# Substitutions in a minibinder against a Desulfobacterales protein

A histidine flanked by a glutamate, a threonine and a methionine marks the helical site that this 64-residue minibinder faces. The target is a zinc/iron-chelating domain-containing protein from Desulfobacterales, possibly a single domain of it. Every structure and binding outcome here is a computed prediction, and none is measured.

Target sequence: MNKTETELVLKNYTAFLKRIDKHIQRVRENYSDKIYCKKGCDSCCRFLNLFPVEAFALSAAFLKLDKSSQATSHLTLPDVIPSELGKKACPLLINKKCILYGARPIICRTHGFPIYIEKDGEPMVDFCPKNFKDVTSFSRDALLSLEHLNTMLTAINTHFLESIETKNPLPDRIPISQALPMIERLYPRE

Starting binder: MDKEEIKEEVKKLKSKDYSNPKVQKKIEKYLEAYLSTKDSEEAEELADFLEFLLALYFGEEIDE

In silico complex, binder last:
């Protein structure tokens, strides 16, 4: 699969990421000086299971890195037991920096910002405790609904899966440690 | 899109053989919420959300 084909199958995912980044930028502007999150902060970088479209996007970004950067990546693929998922550090962290920061999945972009959640019928707003100190309320347009984000990402992933040709069905989720080689495994060069 | 346009787009989902009934069910759930809400701010959010999902479902470009 060439670069143009890769960009085409990722088109809606990329547009979704840009739309989320515009929301995050608006929140940064409206709550300036209340936000600690920046490149280099790794306090919430955890080992994730990804939608296939998210893993594919990381694979595509990895292939754009120069060969020396690819060679210095420490992507060992240990099995992760279910109780450790979300607790282990993200394998894409090298020297406390994400090697694919520009291609981060949705959760990595949004985790520190106000997320609307319903847990057991109770509405909650979750955000990083380092952020929004002394903020007592959020405007409605500062919130992202977790349910809406997951629904959009599910729809994007469904369309993505229909757009690609694979020999075998992809799993519903791909561990982030297995994301980087994904494109070369699916479409080996001859 | 206004309410009538959204309703017409959702009808197209029911008249077609869709490959992902879970996404279709979610679209129908949010259409019901959109049509029943009396909160104008919620209605605007649901309309934008439905327009986004419908564009994705029909393979159209979504706005950045």
């Amino acid at each position: 699969m060439n670069k143009t084909e890769t960009e085409l199958v990722l088109k809606n995912y990329t547009a979704f990421l840009k739309r989320i980044d515009k929301h995050i930028q608006r929140v940064r502007e409206n709550y300036s000086d209340k936000i600690y999150c920046k490149k280099g902060c790794d306090s919430c970088c955890r080992f994730l299971n990804l939608f296939p479209v998210e893993a594919f996007a990381l694979s595509a970004a990895f292939l754009k890195l120069d060969k020396s950067s690819q060679a210095t990546s420490h992507l060992t693929l240990p099995d992760v037991i279910p109780s450790e998922l979300g607790k282990k550090a993200c394998p894409l962290l090298i020297n406390k920096k994400c090697i694919l920061y520009g291609a981060r999945p949705i959760i990595c972009r949004t985790h520190g910002f106000p997320i609307y959640i319903e847990k057991d019928g109770e509405p909650m707003v979750d955000f990083c405790p380092k952020n929004f100190k002394d903020v007592t309320s959020f405007s409605r347009d500062a919130l992202l609904s977790l349910e809406h984000l997951n629904t959009m990402l599910t729809a994007i992933n469904t369309h993505f899966l229909e757009s690609i040709e694979t020999k075998n069905p992809l799993p519903d989720r791909i561990p982030i440690s297995q994301a980087l080689p994904m494109i070369e495994r699916l479409y080996p060069r001859e | 899109m206004d309410k009538e346009e959204i309703k017409e787009e959702v009808k197209k989902l029911k008249s077609k053989d869709y490959s992902n009934p879970k996404v279709q069910k979610k679209i129908e759930k949010y259409l019901e919420a959109y049509l029943s809400t009396k909160d104008s701010e919620e209605a605007e959010e649901l309309a934008d959300f439905l327009e986004f999902l419908l564009a994705l479902y029909f393979g159209e470009e979504i706005d950045e």

The binder's second and third helices and nearby loops meet two stretches of the target, roughly K11 to K22 and R140 to E162. Each step is compared with the parent, the best design so far.

## Step 1: L53W

Binder L53, in helix 3, rests against target T151 and M152. What L53W does to predicted binding is reduce it. The variant has no reliable placement on the target, perhaps because the indole is too large for the space leucine fills. The parent stays.

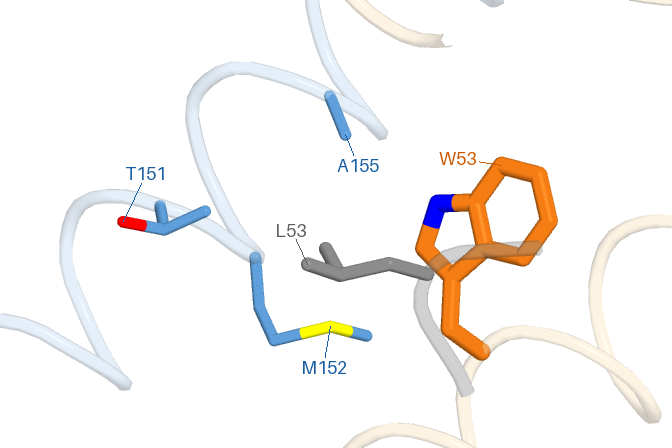
L53W beside target T151, M152 and A155, with the old side chain gray, the new one orange and target residues blue, as in all close-ups. The close-ups each come from a single predicted structure, whose polar contacts are dashed; the description keeps to bonds found in a majority of the models.

## Step 2: L53R

The same leucine, over target T151 and M152, now becomes arginine. Put simply, L53R is predicted to make the binder hold less tightly. Again no dependable complex emerges. Arginine is long and charged, so both substitutions fit the idea that this spot suits a modest nonpolar side chain. L53 remains.

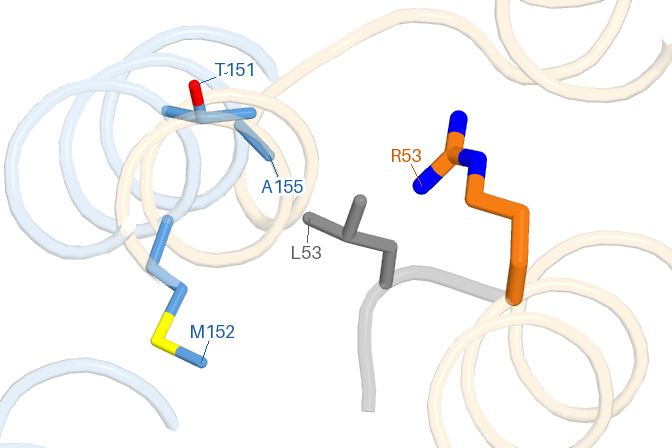
L53R laid onto the parent's pose, with target T151, M152 and A155.

## Step 3: F52W

Binder F52 bridges the two target stretches, touching F16, R19 and M152. Under F52W, predicted binding is about the same. Tryptophan meets the same residues, suggesting that there is room for a larger ring but little to gain from it. The parent keeps F52.

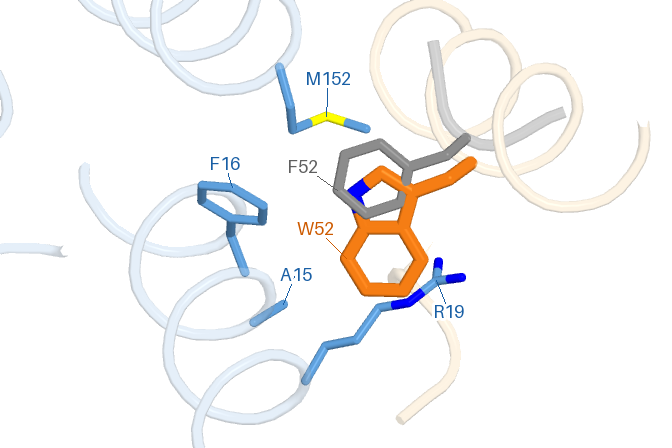
F52W with target A15, F16, R19 and M152.

## Step 4: E41A, E45S and D63S

Binder E41 and E45 lie against target R140, with E45 forming a salt bridge, while D63 in the tail grazes target R19. Together the substitutions do essentially nothing to predicted binding.

A41 only brushes R140, and S45 has no lasting contact. S63 gains a backbone hydrogen bond to R19, while binder E64 stops packing against target K18. The R140 salt bridge seems dispensable, although gains and losses could be cancelling. None is kept.

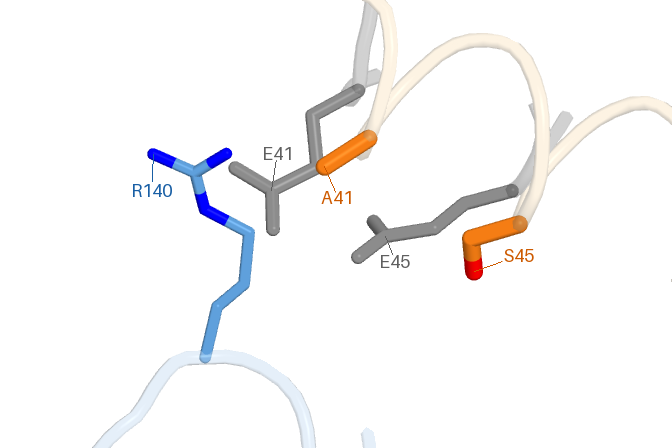
E41A and E45S with target R140.

## Step 5: N20Q, E45Y and E61A

Binder N20 touches and hydrogen-bonds to target T158, while E45 and E61 form salt bridges with target R140 and K11. The variant is predicted to hold less tightly. It has no trustworthy docked position, so the loss cannot be traced to any one substitution. The parent stays.

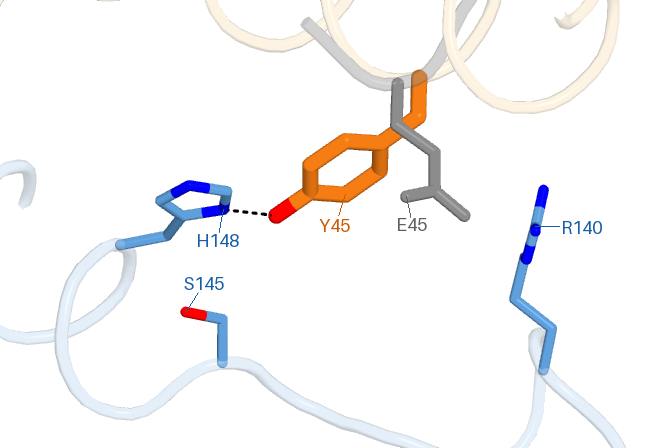
E45Y with target R140, S145 and H148.

## Step 6: F49T

Binder F49, in helix 3, lies across target H148, T151 and M152. Under F49T, predicted binding is far better.

T49 sits against H148 and hydrogen-bonds to it. In helix 2, binder Y30 gains packing and a hydrogen bond with target T151, and binder K26 now rests on target E147. The small hydroxyl-bearing side chain probably gives the histidine a polar partner, and removing the ring may let helix 2 settle closer. This variant becomes the parent.

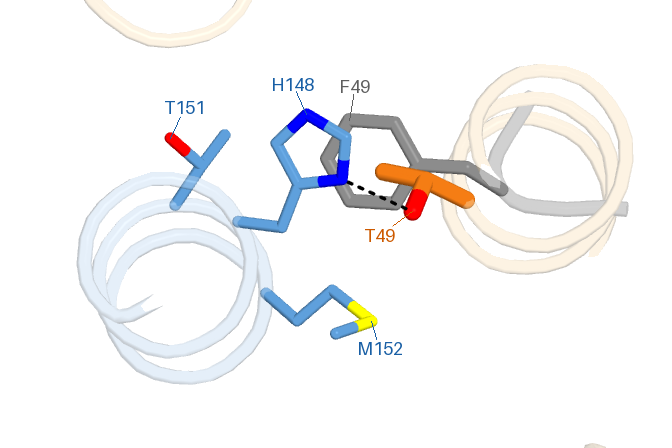
F49T with target H148, T151 and M152.

## Step 7: L53F and L56E

Binder L53 covers target T151 and M152, and L56 now touches target N12, A155, I156 and H159. The pair sharply reduces predicted binding.

The binder adopts a different pose in which neither new residue keeps a stable contact. A bulkier ring at 53 or a charge against the largely nonpolar patch at 56 could each be responsible. Both leucines stay.

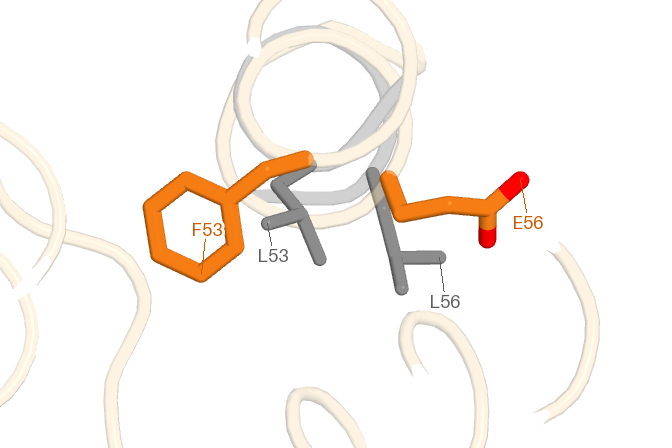
L53F and L56E, with the parent binder laid onto the variant's pose and no target residues drawn.

## Step 8: I62Q

Binder I62, in the tail, leans on target N12 and A15. Put simply, I62Q loosens the predicted hold.

Glutamine only skims those residues. Binder E61 also loses its packing and salt bridge with target K11, and E64 loses its backbone hydrogen bond to target K22. Isoleucine's branched nonpolar side chain seems to pin the tail in place, and it is retained.

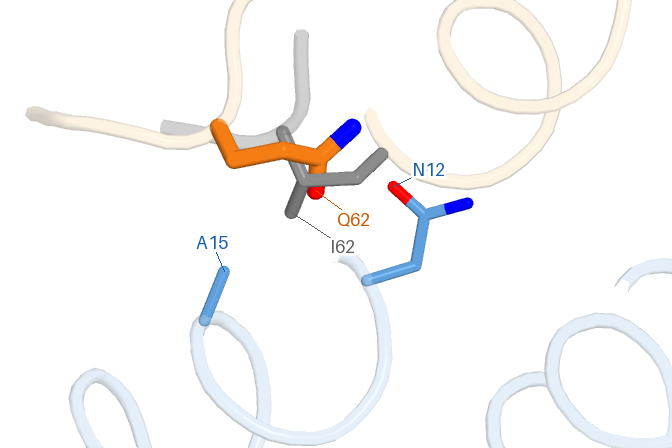
I62Q with target N12 and A15.

## Step 9: Y30W

Binder Y30 packs against target E147, H148 and T151 and hydrogen-bonds to E147 and T151. Under Y30W, predicted binding is worse.

Tryptophan touches the same residues without the hydrogen bonds. Binder V23 gains contact with T151, and K29 a salt bridge with E147, but L46 leaves H148, L53 leaves T151 and E61 stops packing on target K11. The larger ring may push helix 3 out of its seat. The parent is unchanged.

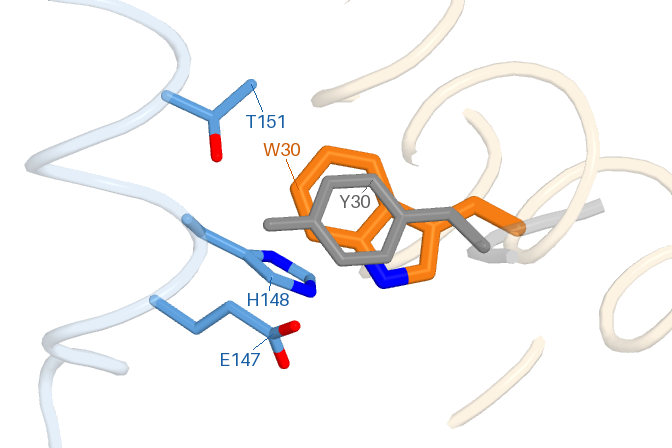
Y30W with target E147, H148 and T151.

## Step 10: E41D

Binder E41 lies against target R140. Shortening it to aspartate does essentially nothing to predicted binding. D41 keeps the charge and still reaches R140, so side-chain length appears to matter little here. Farther away, binder Y57 picks up target H159 and E61 lets go of target K11. E41 stays.

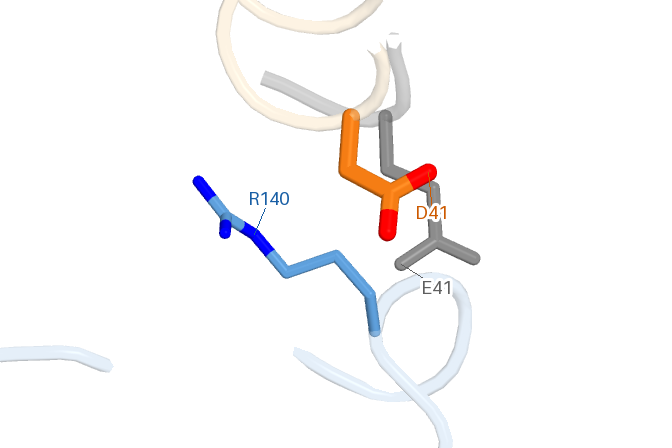
E41D with target R140.

## Step 11: Y30T, F52L and L56N

Binder Y30 covers target E147, H148 and T151; F52 meets F16, R19, M152 and I156; and L56 meets N12, A155, I156 and H159. This variant is predicted to hold far less tightly.

No credible pose is found. Removing the rings and making position 56 polar probably strips away much of the nonpolar contact surface, though the individual effects cannot be separated. None is kept.

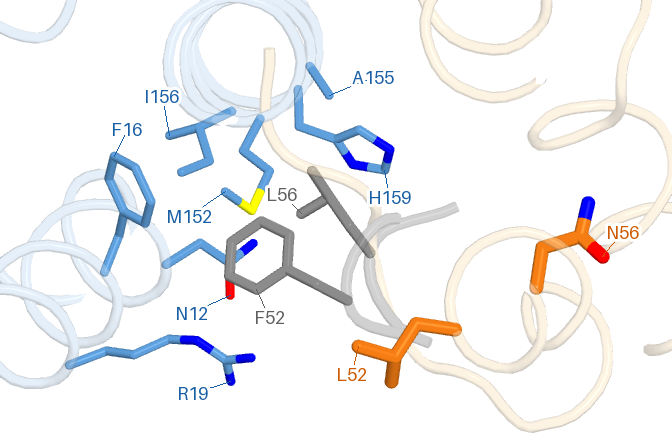
F52L and L56N laid onto the parent's pose, with target N12, F16, R19, M152, A155, I156 and H159.

## Step 12: Y30F and Y34L

Binder Y30 sits on target E147, H148 and T151, with hydrogen bonds to E147 and T151, whereas Y34 has no consistent target contact. Under the pair, predicted binding is better.

F30 keeps the packing without the hydrogen bonds, and L34 remains off the target. Binder K29 gains a salt bridge with E147 and T49 reaches target M152, while E61 stops packing on target K11. The hydroxyl at 30 thus appears unnecessary, which points to size as tryptophan's problem in step 9. Neither substitution can be credited alone, and both enter the new parent.

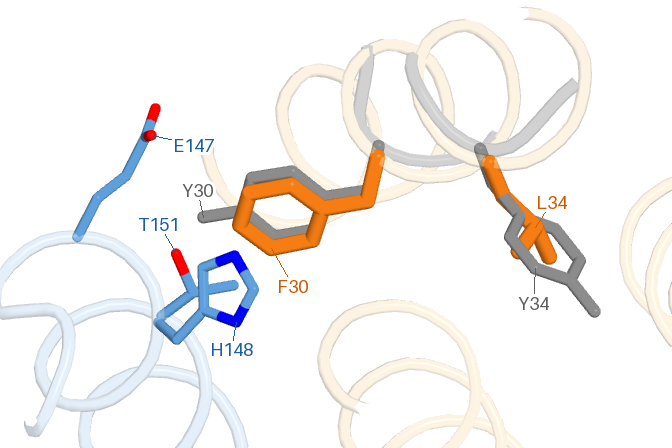
Y30F and Y34L with target E147, H148 and T151.

## Step 13: F30R

Binder F30 rests on target E147, H148 and T151. F30R greatly reduces predicted binding, and the variant has no reliable placement. Arginine could in principle pair with E147, but a flexible charged chain is probably a poor substitute for a compact ring here. F30 remains.

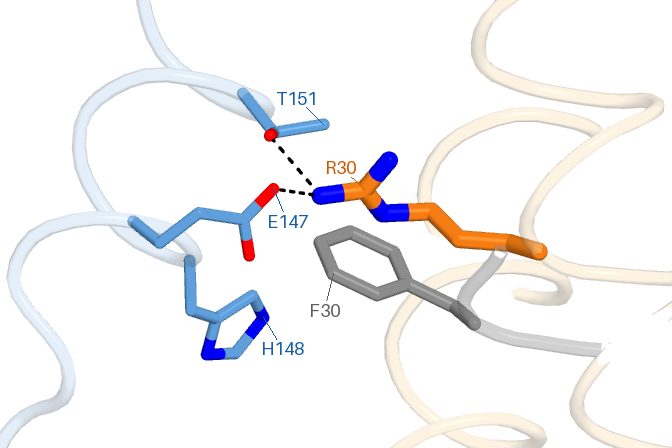
F30R with target E147, H148 and T151.

## Step 14: I62P

Binder I62 still touches target N12 and A15. Put simply, I62P is predicted to make the binder hold much less tightly.

Proline makes no lasting contact and the pose shifts, with binder K26 and E45 losing their packing on target E147 and H148. Like glutamine, proline apparently fails to anchor the tail, and its restricted backbone may also redirect it. The parent stays.

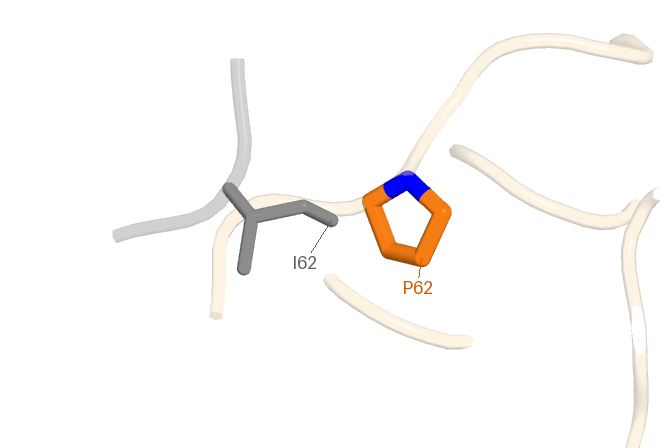
I62P, with the parent binder laid onto the variant's pose and no target residues drawn.

## Step 15: V23I, A33E and Y57L

Binder V23 touches target T154 and A155, A33 has no regular contact, and Y57 grazes A155. Under these substitutions, predicted binding is worse.

I23 keeps valine's partners, E33 and L57 make no stable contact, and binder K26 stops packing on target E147. These small differences do not clearly explain the drop. None is carried forward.

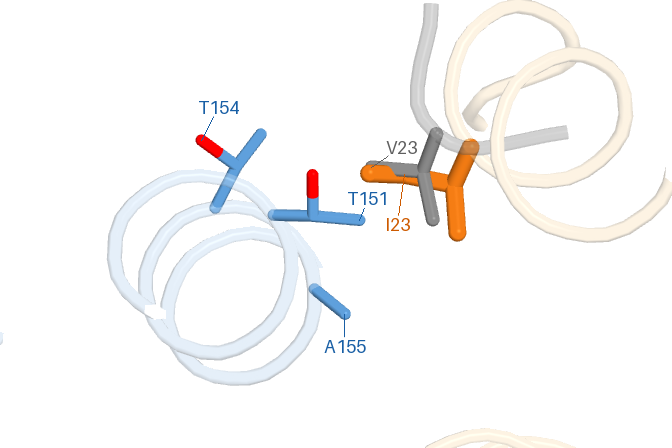
V23I with target T151, T154 and A155.

## Step 16: N20P, L56V and E61K

Binder N20 rests on target T158, L56 touches target N12, A155, I156 and H159, and E61 by now has no persistent contact. Together the substitutions improve predicted binding.

P20 stays on T158, V56 keeps A155, I156 and H159 but not N12, and K61 remains free. Binder Y57 gains a hydrogen bond to T158, while V23 leaves A155. Proline may stiffen its loop, and the shorter valine may allow a closer fit, but no variant isolates either effect. All three are kept.

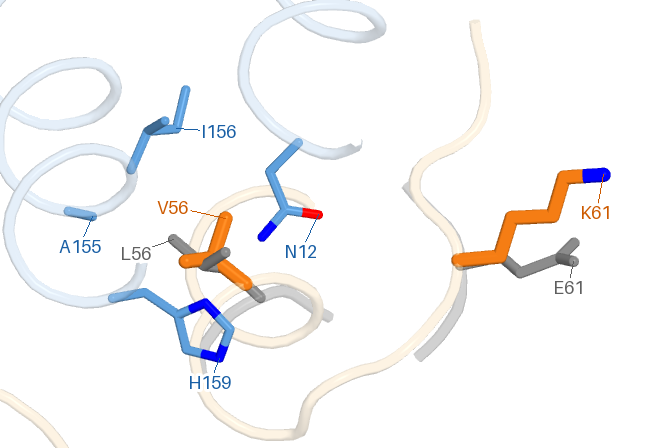
L56V and E61K with target N12, A155, I156 and H159.

## The resulting design

The best design carries N20P, Y30F, Y34L, F49T, L56V and E61K. It is predicted to bind far better than the starting binder, with a confidently modelled interface.

Final binder: MDKEEIKEEVKKLKSKDYSPPKVQKKIEKFLEALLSTKDSEEAEELADTLEFLLAVYFGEKIDE

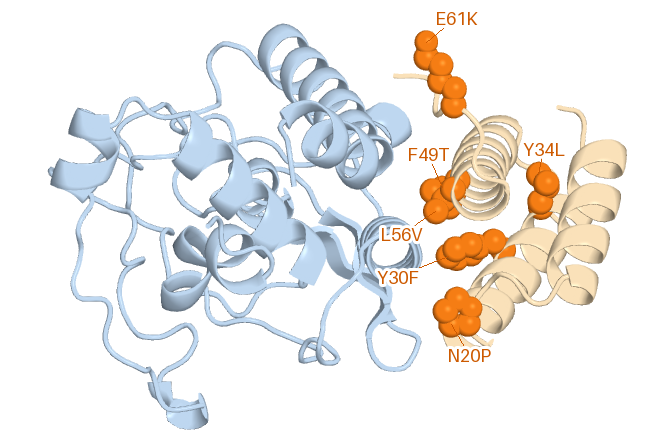
The final complex, with the target pale blue, the binder pale orange and side chains that differ from the start as orange spheres.

## What this target wants

Around target H148, the predictions favor a small hydrogen-bonding partner, threonine at binder position 49, together with a six-membered aromatic ring at 30. F49T is the clearest single gain, whereas tryptophan or arginine at 30 weakens predicted binding.

Along helix 3, they favor nonpolar side chains of matched size: phenylalanine or tryptophan at 52 against target F16, R19 and M152, leucine at 53 against T151 and M152, and valine or leucine at 56 against A155, I156 and H159. Bulk or charge at 53 is best avoided. Polar residues at 56 also look unfavorable, though they appear only alongside other substitutions. In the tail, isoleucine at 62 suits target N12 and A15 better than glutamine or proline.

At the rim, binder K26 and K29 pair with target E147, E45 with R140 and E64 with K18, while P20 and Y57 meet T158. The acidic residues near R140 tolerate change, and the salt bridge from position 61 to target K11 is absent from the best design. Overall, the predictions favor a close central fit over preserving every charge pair at the edge.